Designing a nanobody against a DUF1858 protein

A methionine flanked by lysines sits at the heart of this site on the target, a DUF1858 domain-containing protein from Bacillota. The binder is a nanobody of 123 residues, numbered sequentially rather than by an antibody scheme. Every structure, and every verdict on whether binding rises, falls or holds, is computed rather than measured.

Target sequence: MAKFTPQSLVEDILNNPEAVKVVESLVPGVSKNPMIKMVKKFTLEKLSSLPQANLPKEKLDRLLQELNDKVKD

Starting nanobody: QVQLVETGGGLVQAGGSLRLSCVASGGDSSPVIMGWFRQAPGKERDFVAGIYWSDGSAYYQDSVKGRFTISRDNAKNTVYLQMNSLKPEDTAVYYCKAILRGIRNPSIVYDVWGRGTLVTVSS

A model of the two together, with the target as the first chain:
Amino acid sequence: MAKFTPQSLVEDILNNPEAVKVVESLVPGVSKNPMIKMVKKFTLEKLSSLPQANLPKEKLDRLLQELNDKVKD
Amino acid sequence: QVQLVETGGGLVQAGGSLRLSCVASGGDSSPVIMGWFRQAPGKERDFVAGIYWSDGSAYYQDSVKGRFTISRDNAKNTVYLQMNSLKPEDTAVYYCKAILRGIRNPSIVYDVWGRGTLVTVSS
Repeated sequence: MAKFTPQSLVEDILNNPEAVKVVESLVPGVSKNPMIKMVKKFTLEKLSSLPQANLPKEKLDRLLQELNDKVKD
Repeated sequence: QVQLVETGGGLVQAGGSLRLSCVASGGDSSPVIMGWFRQAPGKERDFVAGIYWSDGSAYYQDSVKGRFTISRDNAKNTVYLQMNSLKPEDTAVYYCKAILRGIRNPSIVYDVWGRGTLVTVSS
């Protein structure tokens, strides 16, 4: 069972410091984007659908793989 | 293409109220989310309140909960911010922010800021 999926919420990432570190390594600066608080209830899939998020499907897939590999539960 | 126009800013005494409005016009589009940010002198632009267009749910920064209310008029692509019990620390330029998607072509996404409206709360 994958801990992180395309249906995971942005806030689930933000509330996990290990996950934030993984996101910053793949999408630098994302945690400091002022919009992040506004979209905290979006799923990662929905966020990926917005071009300004710079999270196309390839990056989303890598992010999910890295999150599930590196973030311990 | 898509423009956000804020109105309702001004000078008000502490404890007073203001109502901000923001109309999204242009393009054949529908909001995904609209909301408000503010920027006080010497500070970064910070989130205040947002409203998700799919279900109308609202979210607030903790410092404004209970004092500010965000609402919308779906038919007019308009968001409102009712600001009550205003404090001097609420003084800032308030910016409307929206993400919209094309109605006839949902692949088109608009990500726009308004020009801002100044709110000054005197003590």

That methionine, target M38, initially touches binder I33, F37, F47 and K97. CDR2 lies against target K41 and F42, while CDR3 reaches target M35 and the stretch from S49 to Q52. Each mutant is made from the running best and compared with it, beginning with this design.

How do V32->L and I99->N together alter the interaction? It is predicted to weaken. Binder V32 in CDR1 only grazes target F42 and K46, whereas I99 in CDR3 rests against target M35 and L50. The mutant cannot be placed reliably, and this pair alone does not separate the two effects.

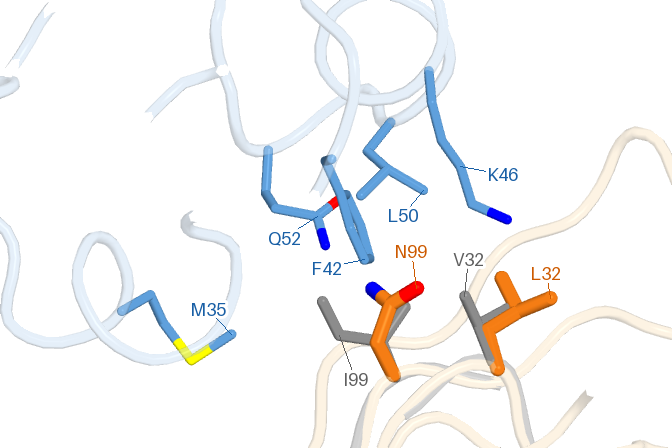
V32->L and I99->N are overlaid on the earlier pose, with old side chains gray, new ones orange, and target M35, F42, K46, L50 and Q52 blue. These views use one predicted model apiece and draw its polar contacts as dashes; the text follows the consensus of the predictions, so the two can differ.

Does binding get better or worse with I99->V and R101->S? Neither, by prediction, so the starting design stays. In CDR3, valine keeps target M35 but loses L50, and serine gives up arginine's hydrogen bond to target S49, only brushing Q52. The pose shifts, and new contacts, such as binder Y52 against target L50, may offset the losses.

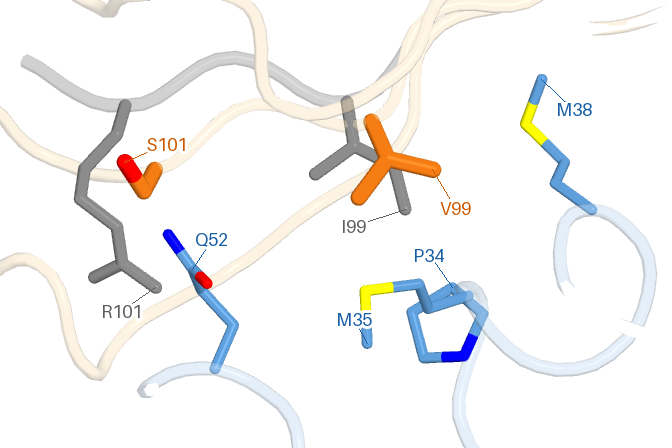
I99->V and R101->S appear near target P34, M35, M38 and Q52, with the old binder overlaid on the new pose.

Are G35->L and D111->P good or bad news for binding? Bad news: predicted binding suffers. Binder G35 in CDR1 lies just within reach of target M38, and D111 in CDR3 hydrogen-bonds to target Q52. No dependable pose emerges. Leucine may crowd the interface, or proline may distort the loop while removing that bond.

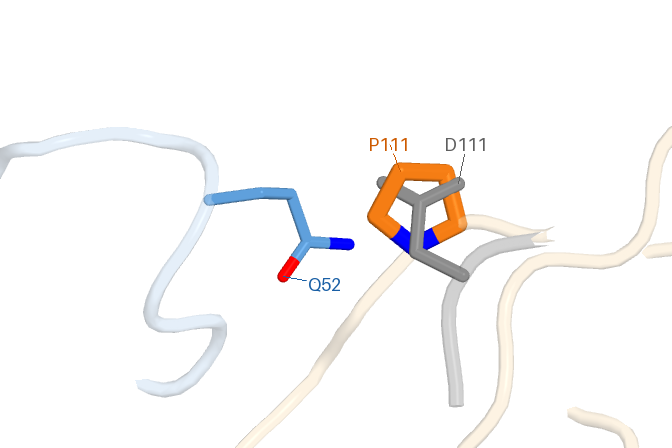
D111->P is overlaid on the earlier pose beside target Q52.

Is I99->N alone a neutral change? No, it is predicted to be detrimental, even without V32->L. The mutant has no trustworthy pose, but a polar amide is plausibly a poor replacement for isoleucine against the greasy side chains of target M35 and L50.

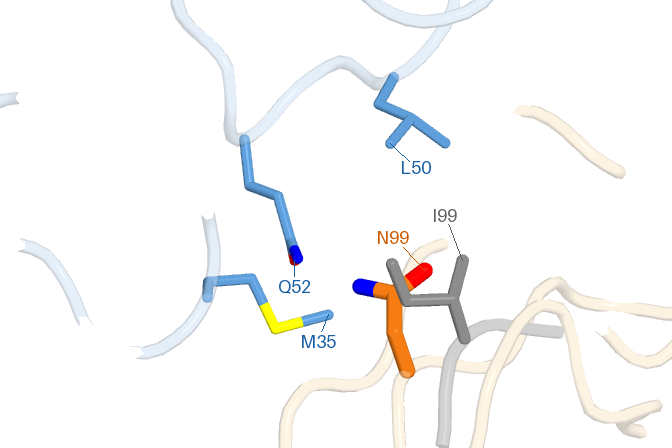
I99->N is shown with target M35, L50 and Q52.

Does the mutant with V32->I and I99->W gain or lose affinity? It gains predicted affinity and becomes the running best, carrying both substitutions forward. Tryptophan keeps target M35 and L50 and adds V39, L47, Q52 and A53, suggesting that its broad ring fills a largely hydrophobic hollow. Binder I32 now meets target L50, and the backbones of binder L100 and Y110 hydrogen-bond to target Q52. The pair shares the credit here.

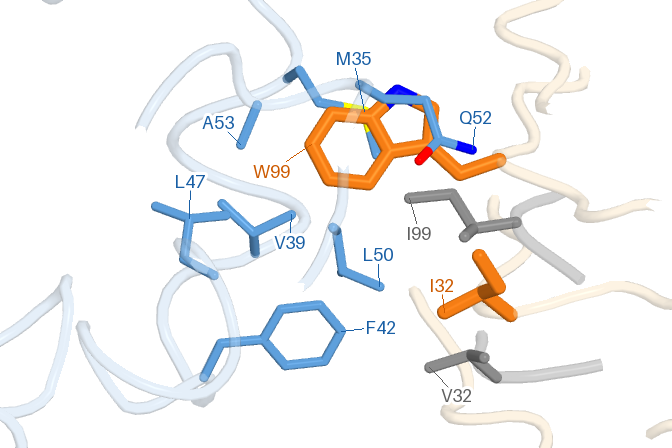
V32->I and I99->W are shown with target M35, V39, F42, L47, L50, Q52 and A53.

What do K97->F and Y110->L do to the interaction? It is predicted to be greatly diminished. In the running best, CDR3 residue K97 lies along target M35 and M38, and Y110 bonds through its backbone to target Q52. With both replaced, there is no reliable pose to show which matters.

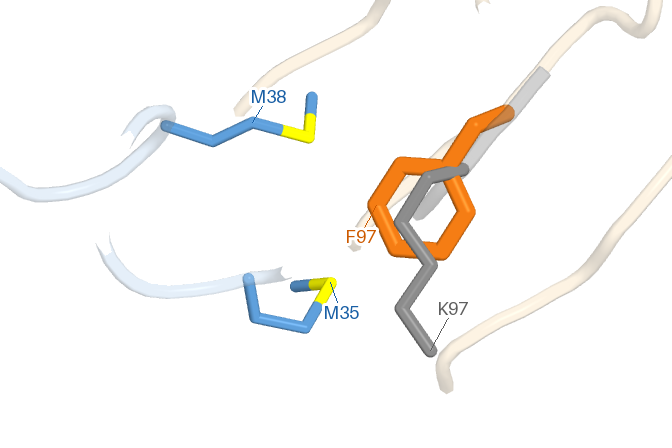
K97->F is shown with target M35 and M38.

Is binding better or worse with W99->V? Worse, by prediction. Valine barely reaches target M35 and loses the ring's other contacts, while binder L100 loses its bond to target Q52 and binder Y52 lets go of target K41. Because I32 remains, this mutant isolates the value of the tryptophan.

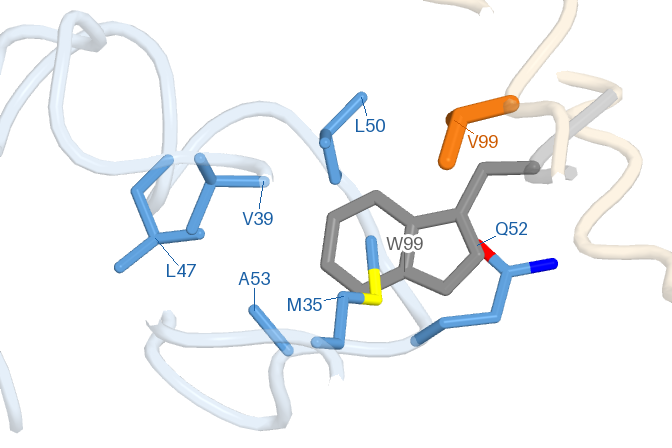
W99->V is shown with target M35, V39, L47, L50, Q52 and A53.

What kind of news is Y110->V for binding? Very bad: predicted binding falls sharply, with no credible pose. Binder Y110 bonds to target Q52 through its backbone, which valine also has, so the contacts do not explain the loss. The tyrosine may support the shape of CDR3.

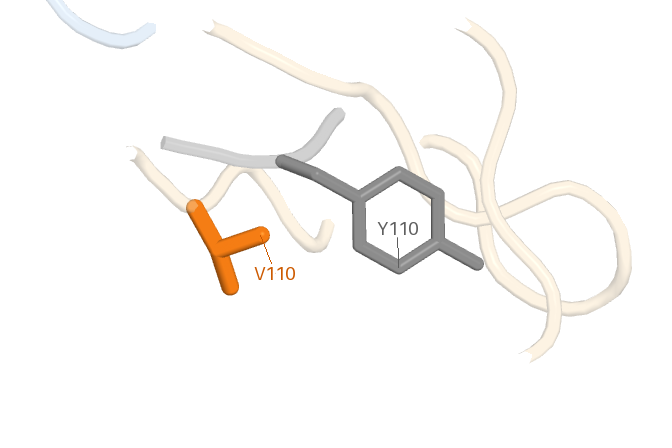
Y110->V is shown with no target residue close enough to draw.

Is K97->Q neutral as far as binding goes? No, it is predicted to be highly detrimental, and the binder finds no convincing pose. Lysine's long hydrocarbon stem can lie against target M35 and M38. Glutamine is shorter and uncharged, so either reach or charge could be what is missing.

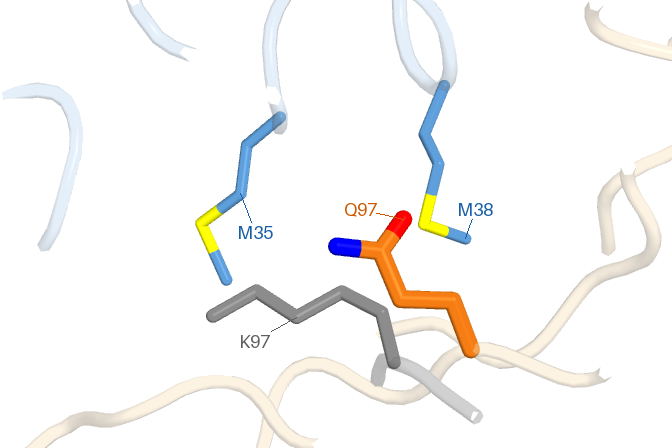
K97->Q is shown with target M35 and M38.

Does Y59->N gain or lose affinity against the running best? It gains predicted affinity and is carried forward. The CDR2 tyrosine leans on target K41, whereas asparagine touches K40 and hydrogen-bonds to the backbone of target M38. A short amide seems well suited to this accessible piece of main chain.

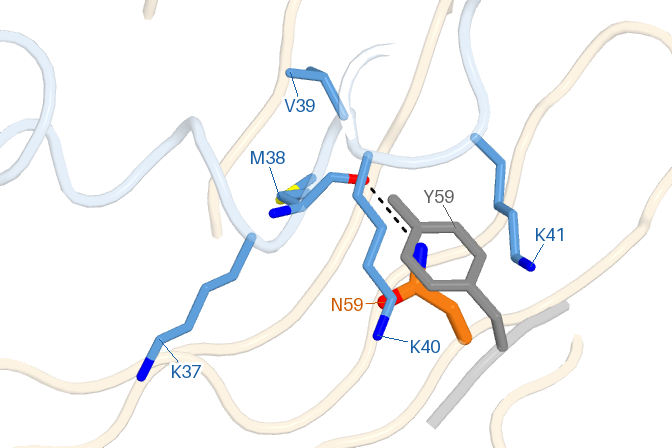
Y59->N is shown with target K37, M38, V39, K40 and K41.

How do Y52->I and D111->P alter the interaction? It is predicted to be much weaker. Binder Y52 in CDR2 hydrogen-bonds to the backbone of target M38 and K41, while isoleucine offers only packing, against F42 and L50. Proline loses aspartate's faint contact with target Q52. The pose shifts, breaking the salt bridge from binder D46 to target K37, and neither substitution can be blamed alone.

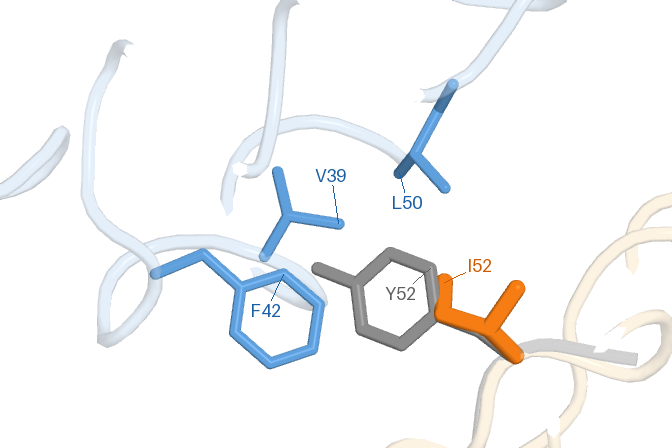
Y52->I appears near target V39, F42 and L50, with the old binder overlaid on the new pose.

Does binding improve or worsen with I32->P? It is predicted to worsen greatly. Proline leaves target L50 and only skims Q52, and binder Y52 loses its bonds to the target backbone. Proline's ring restricts the main chain, so it may bend CDR1 unfavorably.

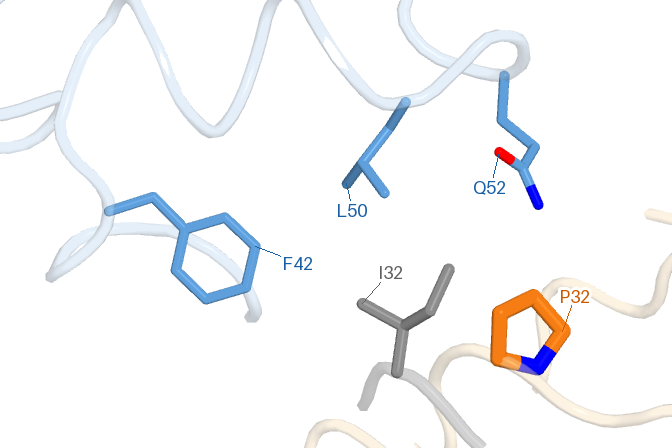
I32->P is shown with target F42, L50 and Q52.

Is W99->S good or bad news for binding? Very bad news, by prediction. Serine makes only glancing contact with target M35 and Q52, and binder I32 comes off target L50. A small polar group presumably leaves bare the hydrophobic surface that tryptophan covers, which fits the milder loss with nonpolar valine.

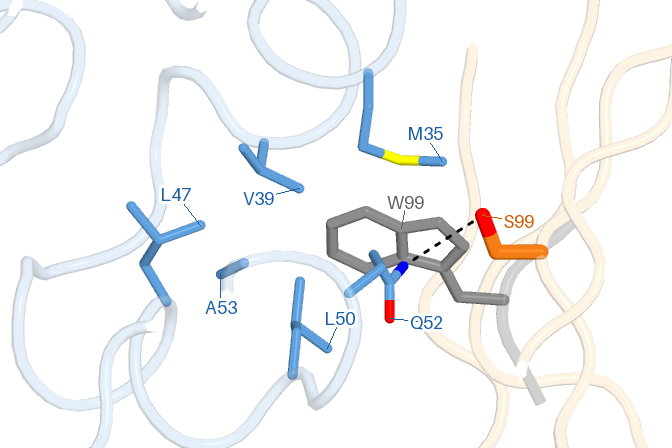
W99->S is shown with target M35, V39, L47, L50, Q52 and A53.

Is I32->N a neutral change? Yes, it is predicted to be about neutral, and I32 stays. Asparagine still rests on target L50, so a hydrophobic side chain seems optional here. Binder Y52 loses its bonds to the target backbone, perhaps offset by a new salt bridge from binder D55 to target K46.

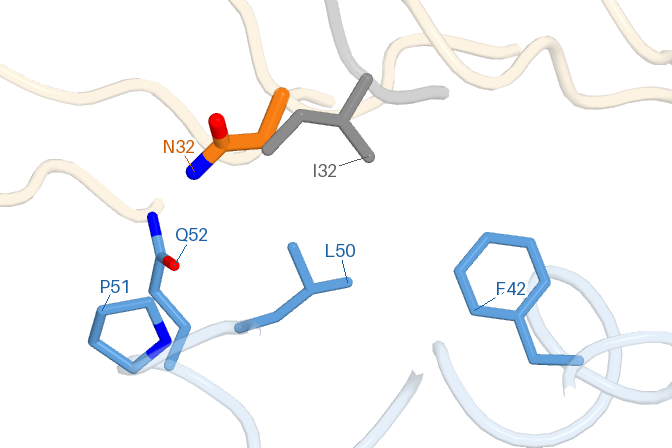
I32->N is shown with target F42, L50, P51 and Q52.

Does I32->S gain or lose affinity? Neither: predicted affinity is roughly conserved, and the running best stands. Serine hardly touches target L50, and binder Y52 again loses its bonds to the target backbone. Since these losses are tolerated, proline's penalty more likely comes from its effect on the loop.

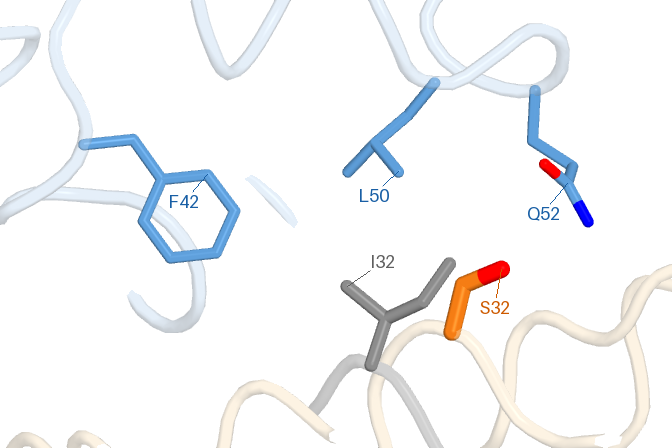
I32->S is shown with target F42, L50 and Q52.

What does L100->F do to the interaction? It is predicted to be greatly diminished, with no reliable pose. Binder L100 in CDR3 holds target Q52 through its backbone, so direct contacts offer no explanation. The bulkier ring may disturb the loop next to W99.

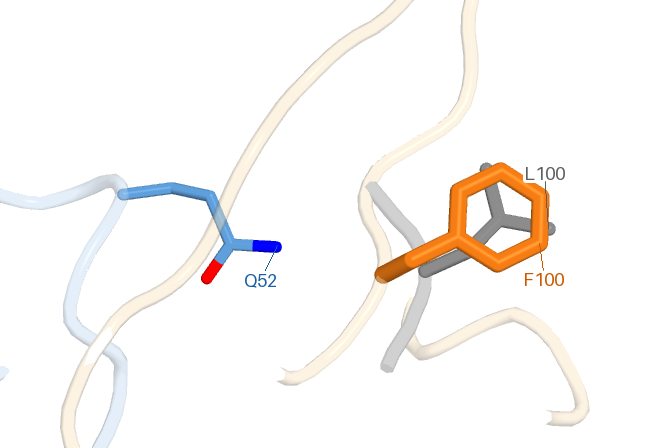
L100->F is overlaid on the earlier pose beside target Q52.

Is binding better or worse with Y52->D? Better, by prediction, and this mutant becomes the running best. Aspartate gives up tyrosine's bonds to the backbone of target M38 and K41, but keeps F42 and forms a salt bridge with target K46. Binder S54 also gains a hydrogen bond to that lysine. Pairing opposite charges apparently more than repays the loss.

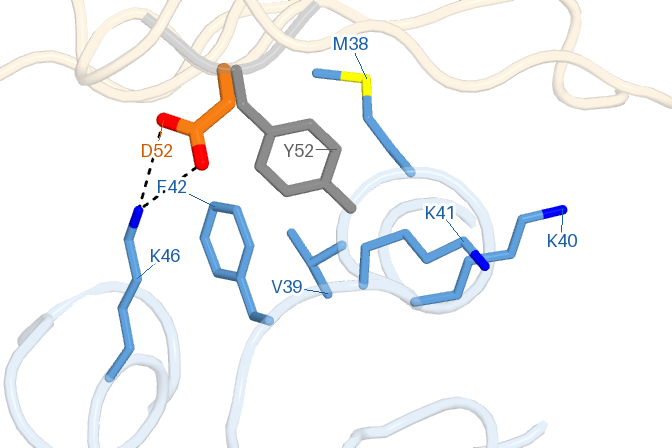
Y52->D is shown with target M38, V39, K40, K41, F42 and K46.

What kind of news are I32->V and D52->F for binding? Very bad: predicted binding drops steeply. Phenylalanine touches target F42 and K46 but cannot form the salt bridge, and valine barely reaches target L50. Binder S54 loses its hydrogen bond, and W99 loses target V39 and L47. The tolerance of position 32 for asparagine and serine points toward the lost charge, though no mutant isolates it.

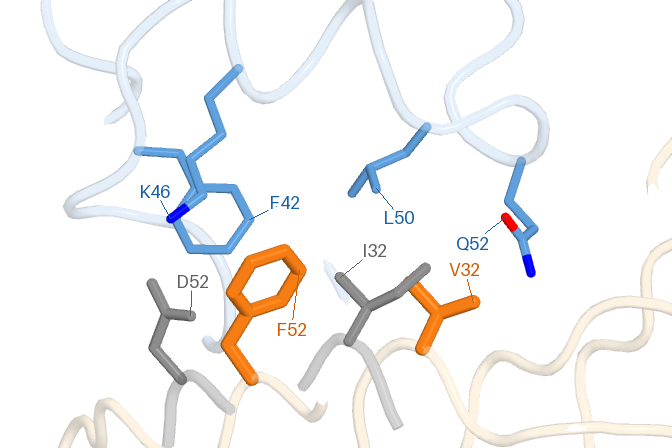
I32->V and D52->F are shown with target F42, K46, L50 and Q52.

The best design overall carries V32->I, Y52->D, Y59->N and I99->W. It is predicted to bind far better than the start, with moderate confidence in its modelled interface.

Final nanobody: QVQLVETGGGLVQAGGSLRLSCVASGGDSSPIIMGWFRQAPGKERDFVAGIDWSDGSANYQDSVKGRFTISRDNAKNTVYLQMNSLKPEDTAVYYCKAWLRGIRNPSIVYDVWGRGTLVTVSS

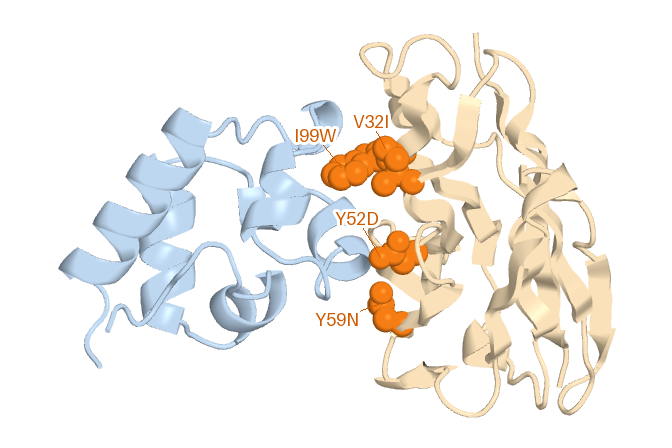
The whole final complex is shown with the target pale blue, the binder pale orange, and side chains that differ from the start as orange spheres.

Against this target, the predictions favor a hydrophobic center with well-matched polar groups around it. Binder position 99 does best with tryptophan, which spans target M35, V39, L47 and L50. Binder I33, F37, F47 and K97 surround target M38, though of these only K97 is varied. At the edges, the predictions favor an acidic residue at binder 52 facing target K46 and a short amide at 59 bonding to the target backbone, alongside the retained salt bridge from binder D46 to target K37.

They also favor keeping binder K97, L100 and Y110, even though the last two hold target Q52 through their backbones. Binder position 32 is more forgiving and accepts isoleucine, asparagine or serine. The choices to avoid, by prediction, are proline at 32, a small or polar side chain at 99, glutamine at 97, phenylalanine at 100 and valine at 110.